Editing a minibinder against THEM4

The target is acyl-coenzyme A thioesterase THEM4 from an unclassified Pseudofrankia.

Target sequence: MCGGCQTAERCRLGIETEQLVDGGVVYTLTCPWESEGGPRVAHGGWTAGVLDEVVGHVPLLHGQLAVTGQLAVRFVKPVPVGWPLRATARLTGREGRRWHVEAELTLASTGALLAAAQAVLVARDVDHFARHEAWLAEQDQSARASGDQSAPDGREEERG

Starting binder sequence: MVEFTVEFRMRALAEDAVRVLRRVFGVPVRLEIEGNPDSDDPGNIYYVIFEIPEDQELLLRMLTRRRYRGRYRLYRHRRHHQ

In silico complex, binder last:
């Protein structure tokens, strides 16, 4: 479980547990203090990031790689930092490669709605991601040809 | 097919992974425990072991990252002689 009190291993979004529900997923989470936007209130970007994470989980649980095509967030009430929250997502429809997912962020103690999202996740295959990586490798080679090379990321071997 | 192991420190996460990986990938998944299998001893290590086609590795990595969020280690095992 990703807890908010672990420093280097901590989930940046404070997500602690996940459960499958009919057509979706439930997260339990707490907004970490680093994501404060106002006094004891979560930054809107943190809220949107949580909602994006929970909607994006839905296609993966159906064995489908997907990317977010649209995310519309409605901020209903201030989201308290440090309070237990629940984020839920449900698949609401599918049209071709488009997966329509709705999500809500609620206060765990009362069920009060704090924020909501409607999303379109777009199904992709492995080639989509591979082409992006190839394009990035070309950009890195151009930057290195300019006379400055980055060190490797520090990995020496695979664990087995 | 490539063999993977997902390592957990918590039994609940390992049991969830067995169920989820079987459902998502449609493959046999086994659980092995280093330590005392009859308790949730904090010294236990839980290994969830399975094989999937290589072209499903990205799905595995994205699913495990999103679902287990740093509470795991993922190992890819070579098929070659080692």
């Amino acid at each position: 479980m990703c807890g908010g009190c672990q420093t280097a291993e901590r989930c940046r979004l404070g997500i602690e547990t996940e459960q499958l529900v009919d057509g979706g997923v439930v997260y339990t989470l707490t907004c970490p203090w680093e994501s404060e936007g106002g006094p004891r209130v979560a930054h809107g970007g943190w809220t949107a990031g949580v909602l994006d994470e929970v909607v994006g989980h839905v296609p993966l649980l159906h064995g489908q790689l997907a990317v977010t095509g649209q995310l519309a967030v409605r901020f209903v009430k201030p989201v308290p930092v440090g309070w237990p929250l629940r984020a839920t997502a449900r698949l609401t429809g599918r049209e071709g490669r488009r997966w329509h997912v709705e999500a809500e962020l609620t206060l765990a103690s009362t069920g009060a709605l704090l924020a909501a999202a409607q999303a379109v996740l777009v199904a992709r295959d492995v080639d989509h991601f591979a082409r992006h990586e190839a394009w990035l490798a070309e950009q890195d080679q151009s930057a290195r040809a300019s006379g400055d090379q980055s060190a490797p990321d520090g990995r020496e071997e695979e664990r087995g | 097919m490539v063999e993977f192991t997902v390592e957990f420190r918590m039994r609940a996460l390992a049991e969830d992974a067995v169920r989820v990986l079987r459902r998502v990938f449609g493959v046999p998944v086994r659980l092995e425990i280093e330590g005392n299998p009859d308790s949730d001893d904090p010294g236990n290590i839980y290994y969830v072991i399975f094989e999937i086609p290589e072209d499903q590795e990205l799905l595995l990595r994205m699913l495990t990252r999103r679902r287990y969020r740093g509470r795991y280690r993922l190992y890819r095992h070579r098929r070659h002689h080692q």

All structures here are computed, and the effect of each edit is inferred from those models rather than measured.

1. Does R66K, in the binder's second helix, strengthen its predicted hold on the target? Result: No, modelled binding stays roughly where it was. Lysine keeps arginine's salt bridge to target E53 and its contacts with G56, H57 and L60, though the binder shifts and loses backbone hydrogen bonds to target D52 and E53. A long, positive side chain seems enough. The starting design remains the parent sequence.

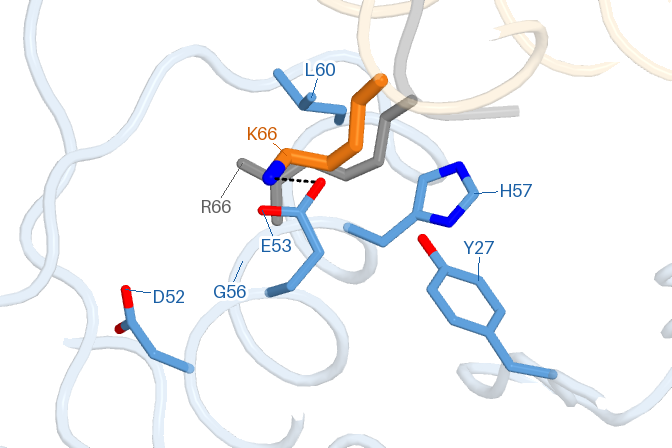
R66K beside target D52, E53, G56, H57 and L60, with the old side chain gray, the new one orange and target residues blue. In every panel, a dashed line is a polar contact in that particular model; the text follows the consensus of the predictions, so the two can differ.

2. Should we expect R69L with R76W to leave binding intact, or change it? Result: Change it, for the worse, in the prediction. Binder loop residue R69 touches target I15 and pairs with E53, whereas leucine only grazes E18. Position 76, on a strand, has no steady contact either way. The lost charge pair is a plausible cause, but the edits are not separated.

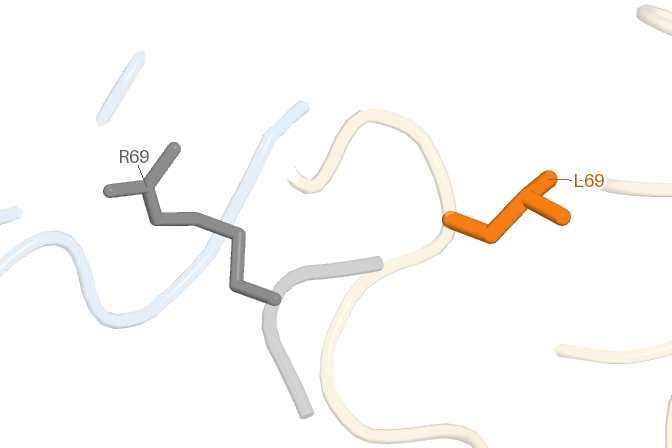
R69L, with the old binder laid onto the new pose and no target residue near enough to draw.

3. Would dropping R67E from the panel mean missing a better binder? Result: No, drop it; predicted binding declines. In the second helix, glutamate trades arginine's packing against target H57 for a hydrogen bond, and the repositioned binder pairs R71 with target E18. A negative charge near E18 may outweigh those gains.

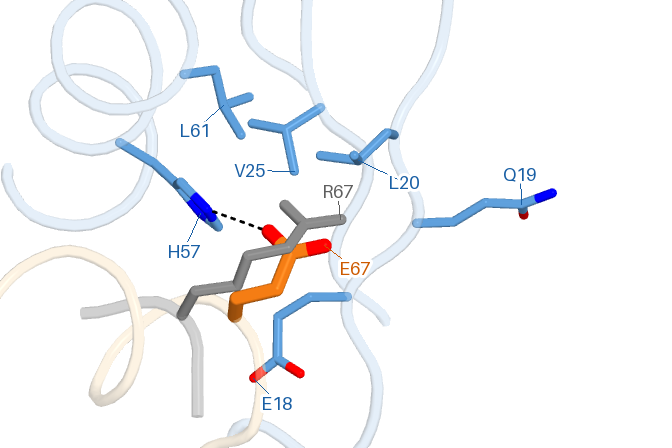
R67E among target E18, Q19, L20, H57 and L61.

4. Does L58F, also in the second helix, tighten the predicted grip? Result: No, modelled binding gets weaker. Phenylalanine keeps leucine's contacts with target L65 and F129 and adds V126, while the binder moves. The contacts do not explain the decline, though the ring may fit this hydrophobic patch less comfortably.

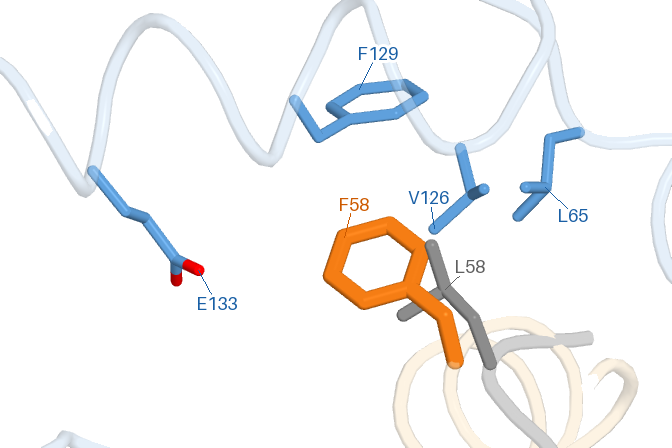
L58F beside target L65, V126 and F129.

5. Should L59R with R73K leave binding intact, or change it? Result: Change it, greatly for the worse, in the model, which finds no reliable placement for the binder. In the parent sequence, helix residue L59 nestles against target L60, G63 and L65, while strand residue R73 lies near the target's like-charged R159. Putting a charge into that greasy contact is the likelier problem, though neither edit is tested alone.

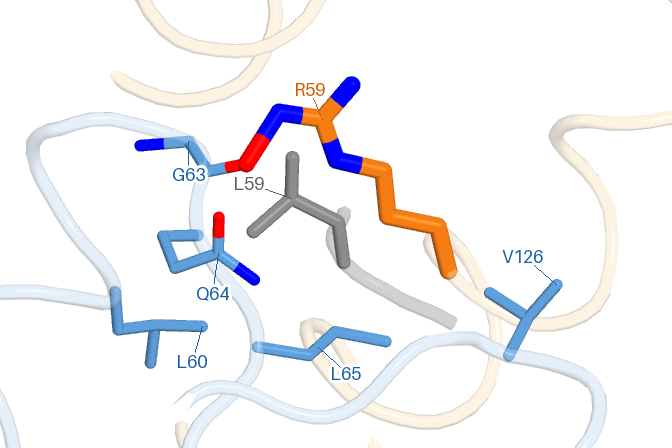
L59R near target L60, G63, Q64 and L65.

6. Would leaving out R66I cost us a better binder? Result: No, predicted binding falls. Isoleucine still touches target E53, H57 and L60, but gives up the salt bridge, the backbone hydrogen bonds and the G56 contact. Since lysine is tolerated, the missing positive charge probably matters.

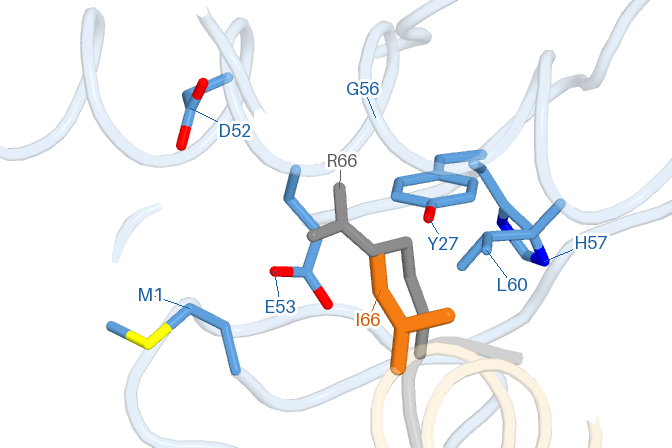
R66I beside target D52, E53, G56, H57 and L60.

7. Does R67H strengthen the binder's predicted hold? Result: Yes, it strengthens modelled binding. Where arginine only rests against target H57, histidine also hydrogen-bonds to it and touches E18. The binder resettles, bringing its R23 against target L20 and its R71 into a salt bridge with E18. A compact, polar ring appears to suit this spot, and the variant becomes the parent sequence.

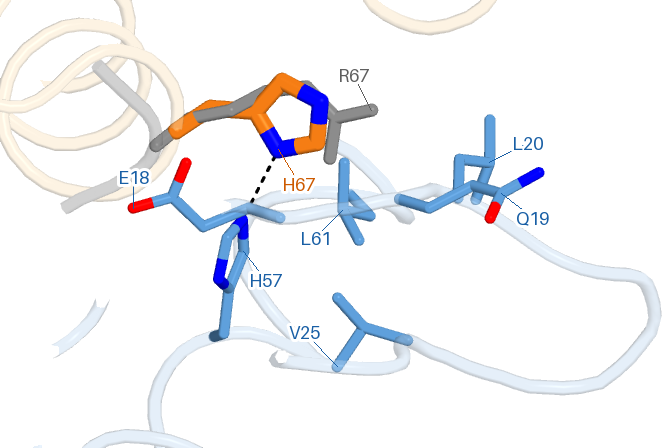
R67H among target E18, Q19, L20, H57 and L61.

8. Should we expect R66K with G70R to preserve binding, or alter it? Result: Alter it, for the better, by prediction. K66 keeps the salt bridge to target E53 and adds a hydrogen bond to its backbone. In the binder's loop, glycine only brushes target Q6 and T7, while R70 reaches E9. As the binder shifts, its R69 also hydrogen-bonds to target Y27. R66K alone was neutral in an earlier parent sequence, but G70R is never isolated, so the credit stays with the pair. Both carry forward.

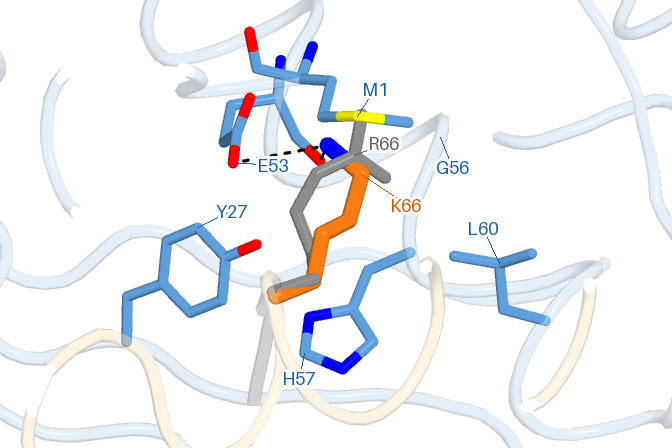
R66K near target Y27, E53, G56, H57 and L60.

9. Would skipping Y75N mean overlooking a better binder? Result: No, it is predicted to bind about the same. Neither tyrosine nor asparagine at this strand position keeps steady contact with the target, which probably explains the indifference. The parent sequence keeps Y75.

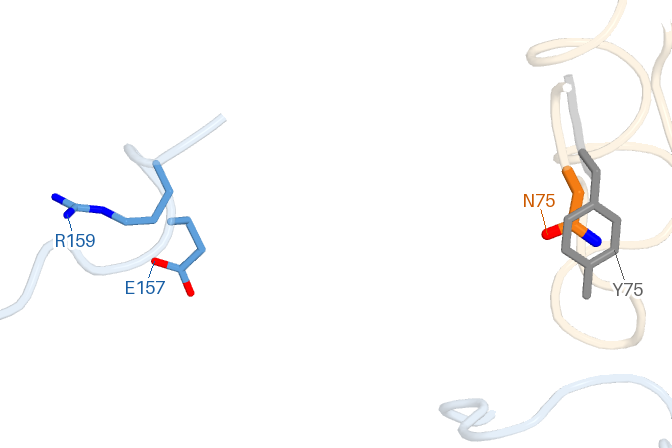
Y75N with target E157 and R159.

10. Does R71K, in the binder's loop, improve its predicted hold? Result: Yes, modelled binding gets stronger. Lysine retains arginine's salt bridge with target E18 and adds a hydrogen bond to the backbone of E16. The shorter side chain may place its charge where it can serve both partners. K71 joins the parent sequence.

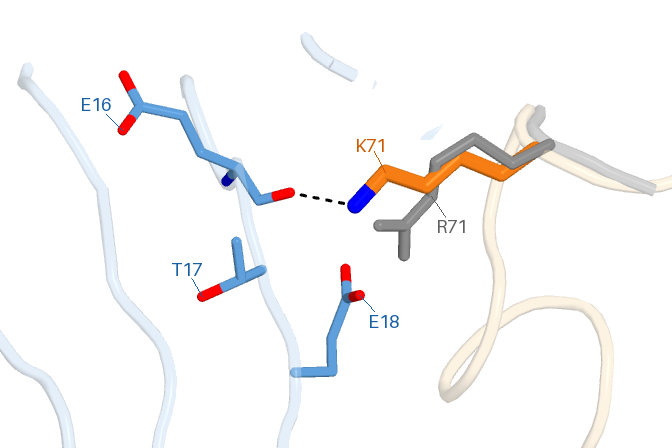
R71K beside target E16, T17 and E18.

11. Should H67R leave binding as it is, or change it? Result: Change it, much for the worse, in the prediction. Histidine now touches target E18, Q19, L20 and H57 and hydrogen-bonds to H57; arginine keeps only the H57 packing. The binder moves, breaking the links from its R69 to target Y27 and from its K71 to E18. H67 thus seems to position the neighbouring loop as well.

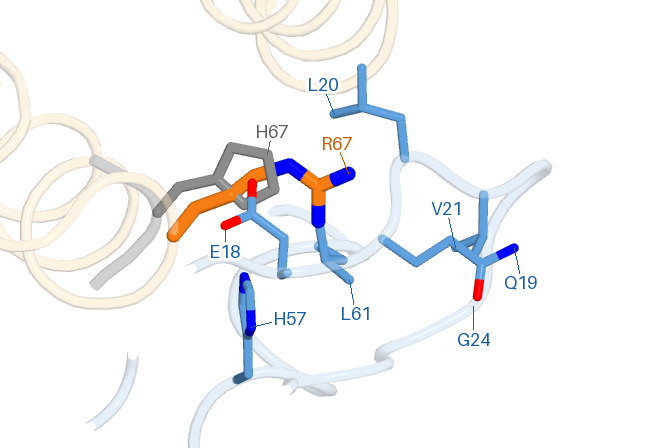
H67R among target E18, Q19, L20, H57 and L61.

12. Would dropping the pair R19F and D55V mean missing a better binder? Result: No, predicted binding declines sharply, and the model cannot place the binder with confidence. In the parent sequence, R19 in the first helix has no steady target contact, and D55 in the second only skims target V126. These contacts explain little, and neither edit can be singled out.

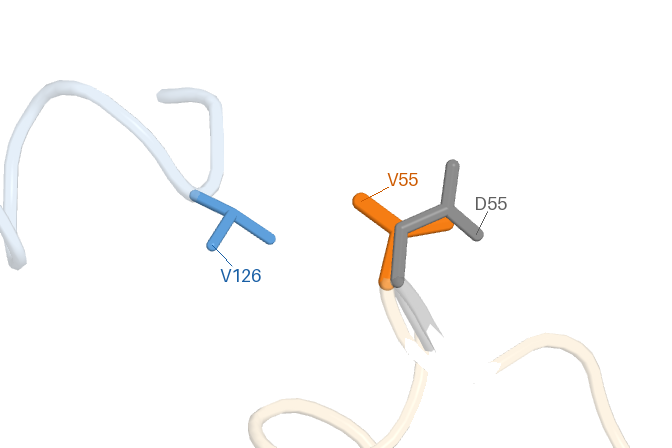
D55V near target V126, with the variant laid onto the earlier design's pose.

13. Does D55W with H67N strengthen predicted binding? Result: No, it weakens in the model. Tryptophan, like aspartate, hardly reaches target V126. Asparagine preserves the hydrogen bond to target H57 but loses histidine's packing, and binder R23 and V24 lose touch with target L20 and L61. Although the edits are not separated, this echoes R67E in suggesting that the hydrogen bond alone is insufficient.

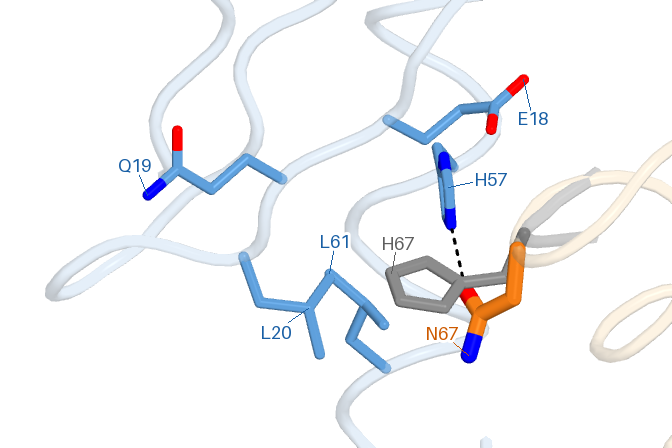
H67N among target E18, Q19, L20, H57 and L61.

14. Should we expect M62F with L63M, both in the second helix, to leave binding intact? Result: No, the prediction changes for the worse. F62 keeps methionine's contacts with target L60 and L65 and adds F129, while M63 meets L60 and L61 just as leucine does. The contacts reveal neither the cause nor which edit is responsible.

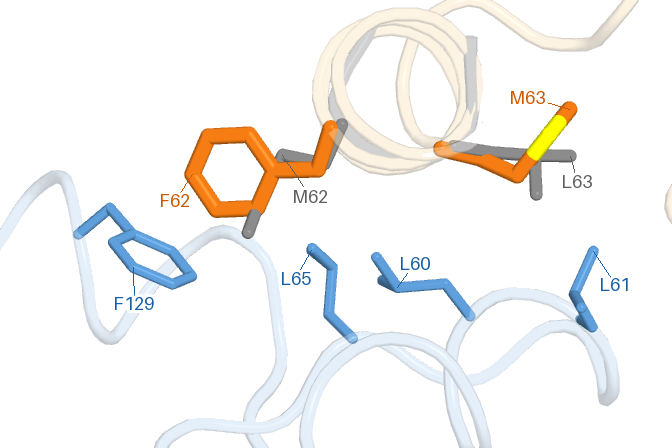
M62F and L63M beside target L60, L61, L65 and F129.

15. Would setting aside L63A lose us a better binder? Result: No, expected binding declines. Leucine covers target L60 and L61, whereas alanine only grazes L60. Binder V20 gains a contact with target L20, but that apparently cannot replace the lost hydrophobic packing.

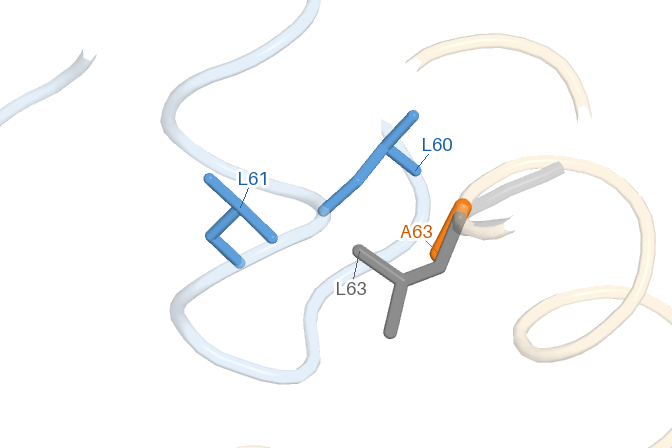
L63A beside target L60 and L61.

16. Does R69K strengthen the binder's predicted grip? Result: No, modelled binding gets weaker. Lysine keeps the salt bridges to target E18 and E53, but loses arginine's hydrogen bond to Y27 and its packing against C11, I15 and E53. Charge alone seems inadequate here: arginine's broad, flat tip can engage more neighbours.

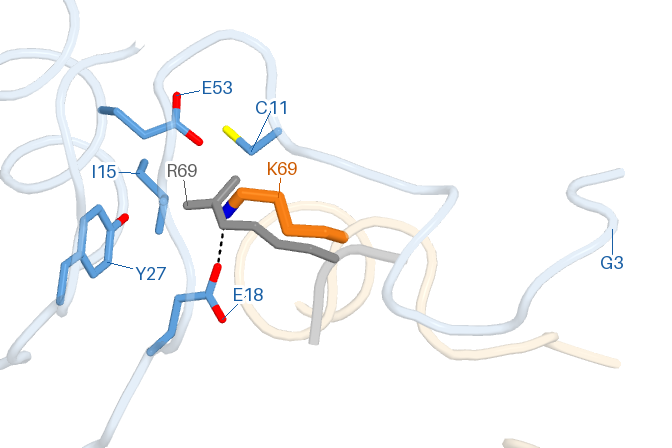
R69K among target C11, I15, E18, Y27 and E53.

17. Should K66L leave binding intact, or change it? Result: Change it, for the worse, by prediction. Leucine touches target M1, E53, H57 and L60 but forms neither lysine's salt bridge nor its backbone hydrogen bond with E53. Binder R69 also stops resting against E53. As with isoleucine, hydrophobic contact appears a poor substitute for the charge.

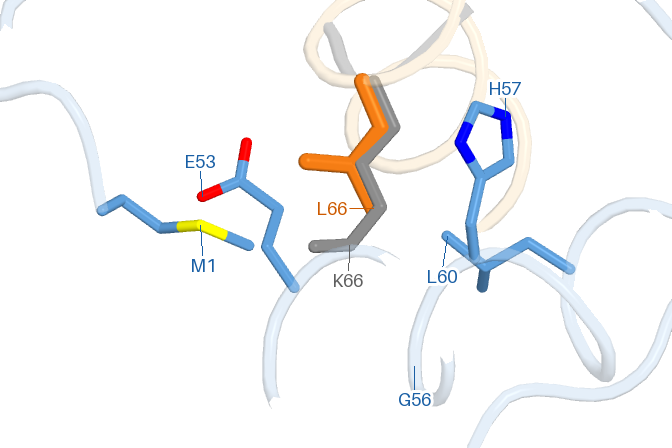
K66L near target M1, E53, G56, H57 and L60.

The best design is variant 10, which carries R66K, R67H, G70R and R71K. It has a confidently modelled interface and is predicted to bind far better than the starting design.

Final binder sequence: MVEFTVEFRMRALAEDAVRVLRRVFGVPVRLEIEGNPDSDDPGNIYYVIFEIPEDQELLLRMLTRKHYRRKYRLYRHRRHHQ

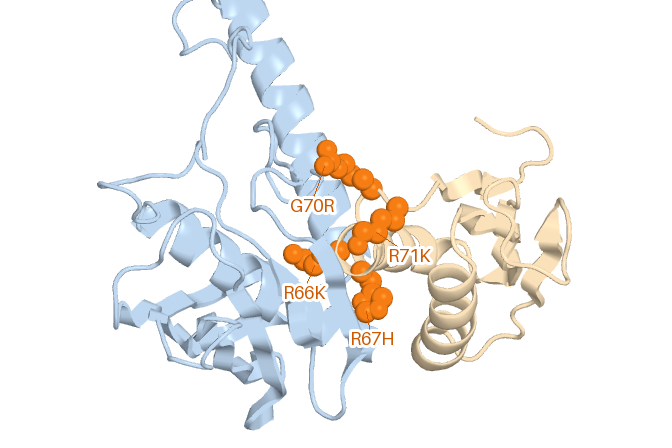
The final complex, with the target pale blue, the binder pale orange and the side chains that differ from the start as orange spheres.

The predictions favor a binder that covers the target's hydrophobic L60, L61, L65 and F129 with the nonpolar L58, L59, M62 and L63 of its second helix. From the first helix, V24 meets target L61 and R23 meets L20. Beside this patch, the models favor histidine at binder position 67, hydrogen-bonded to target H57 and nestled against E18, Q19 and L20.

The target's acidic residues call for positive partners of particular shapes: lysine or arginine at binder position 66 for E53, arginine at 69 to span E18, E53 and Y27, and lysine at 71 for E18 and the E16 backbone. Binder R70 is retained, but its own contribution is unresolved.

The predictions argue against hydrophobic replacements at binder position 66, alanine at 63, phenylalanine at 58, lysine at 69, and arginine or glutamate at 67. On the evidence of paired edits only, they also discourage a charge at 59, leucine at 69, asparagine at 67, and the combinations M62F with L63M and R19F with D55V.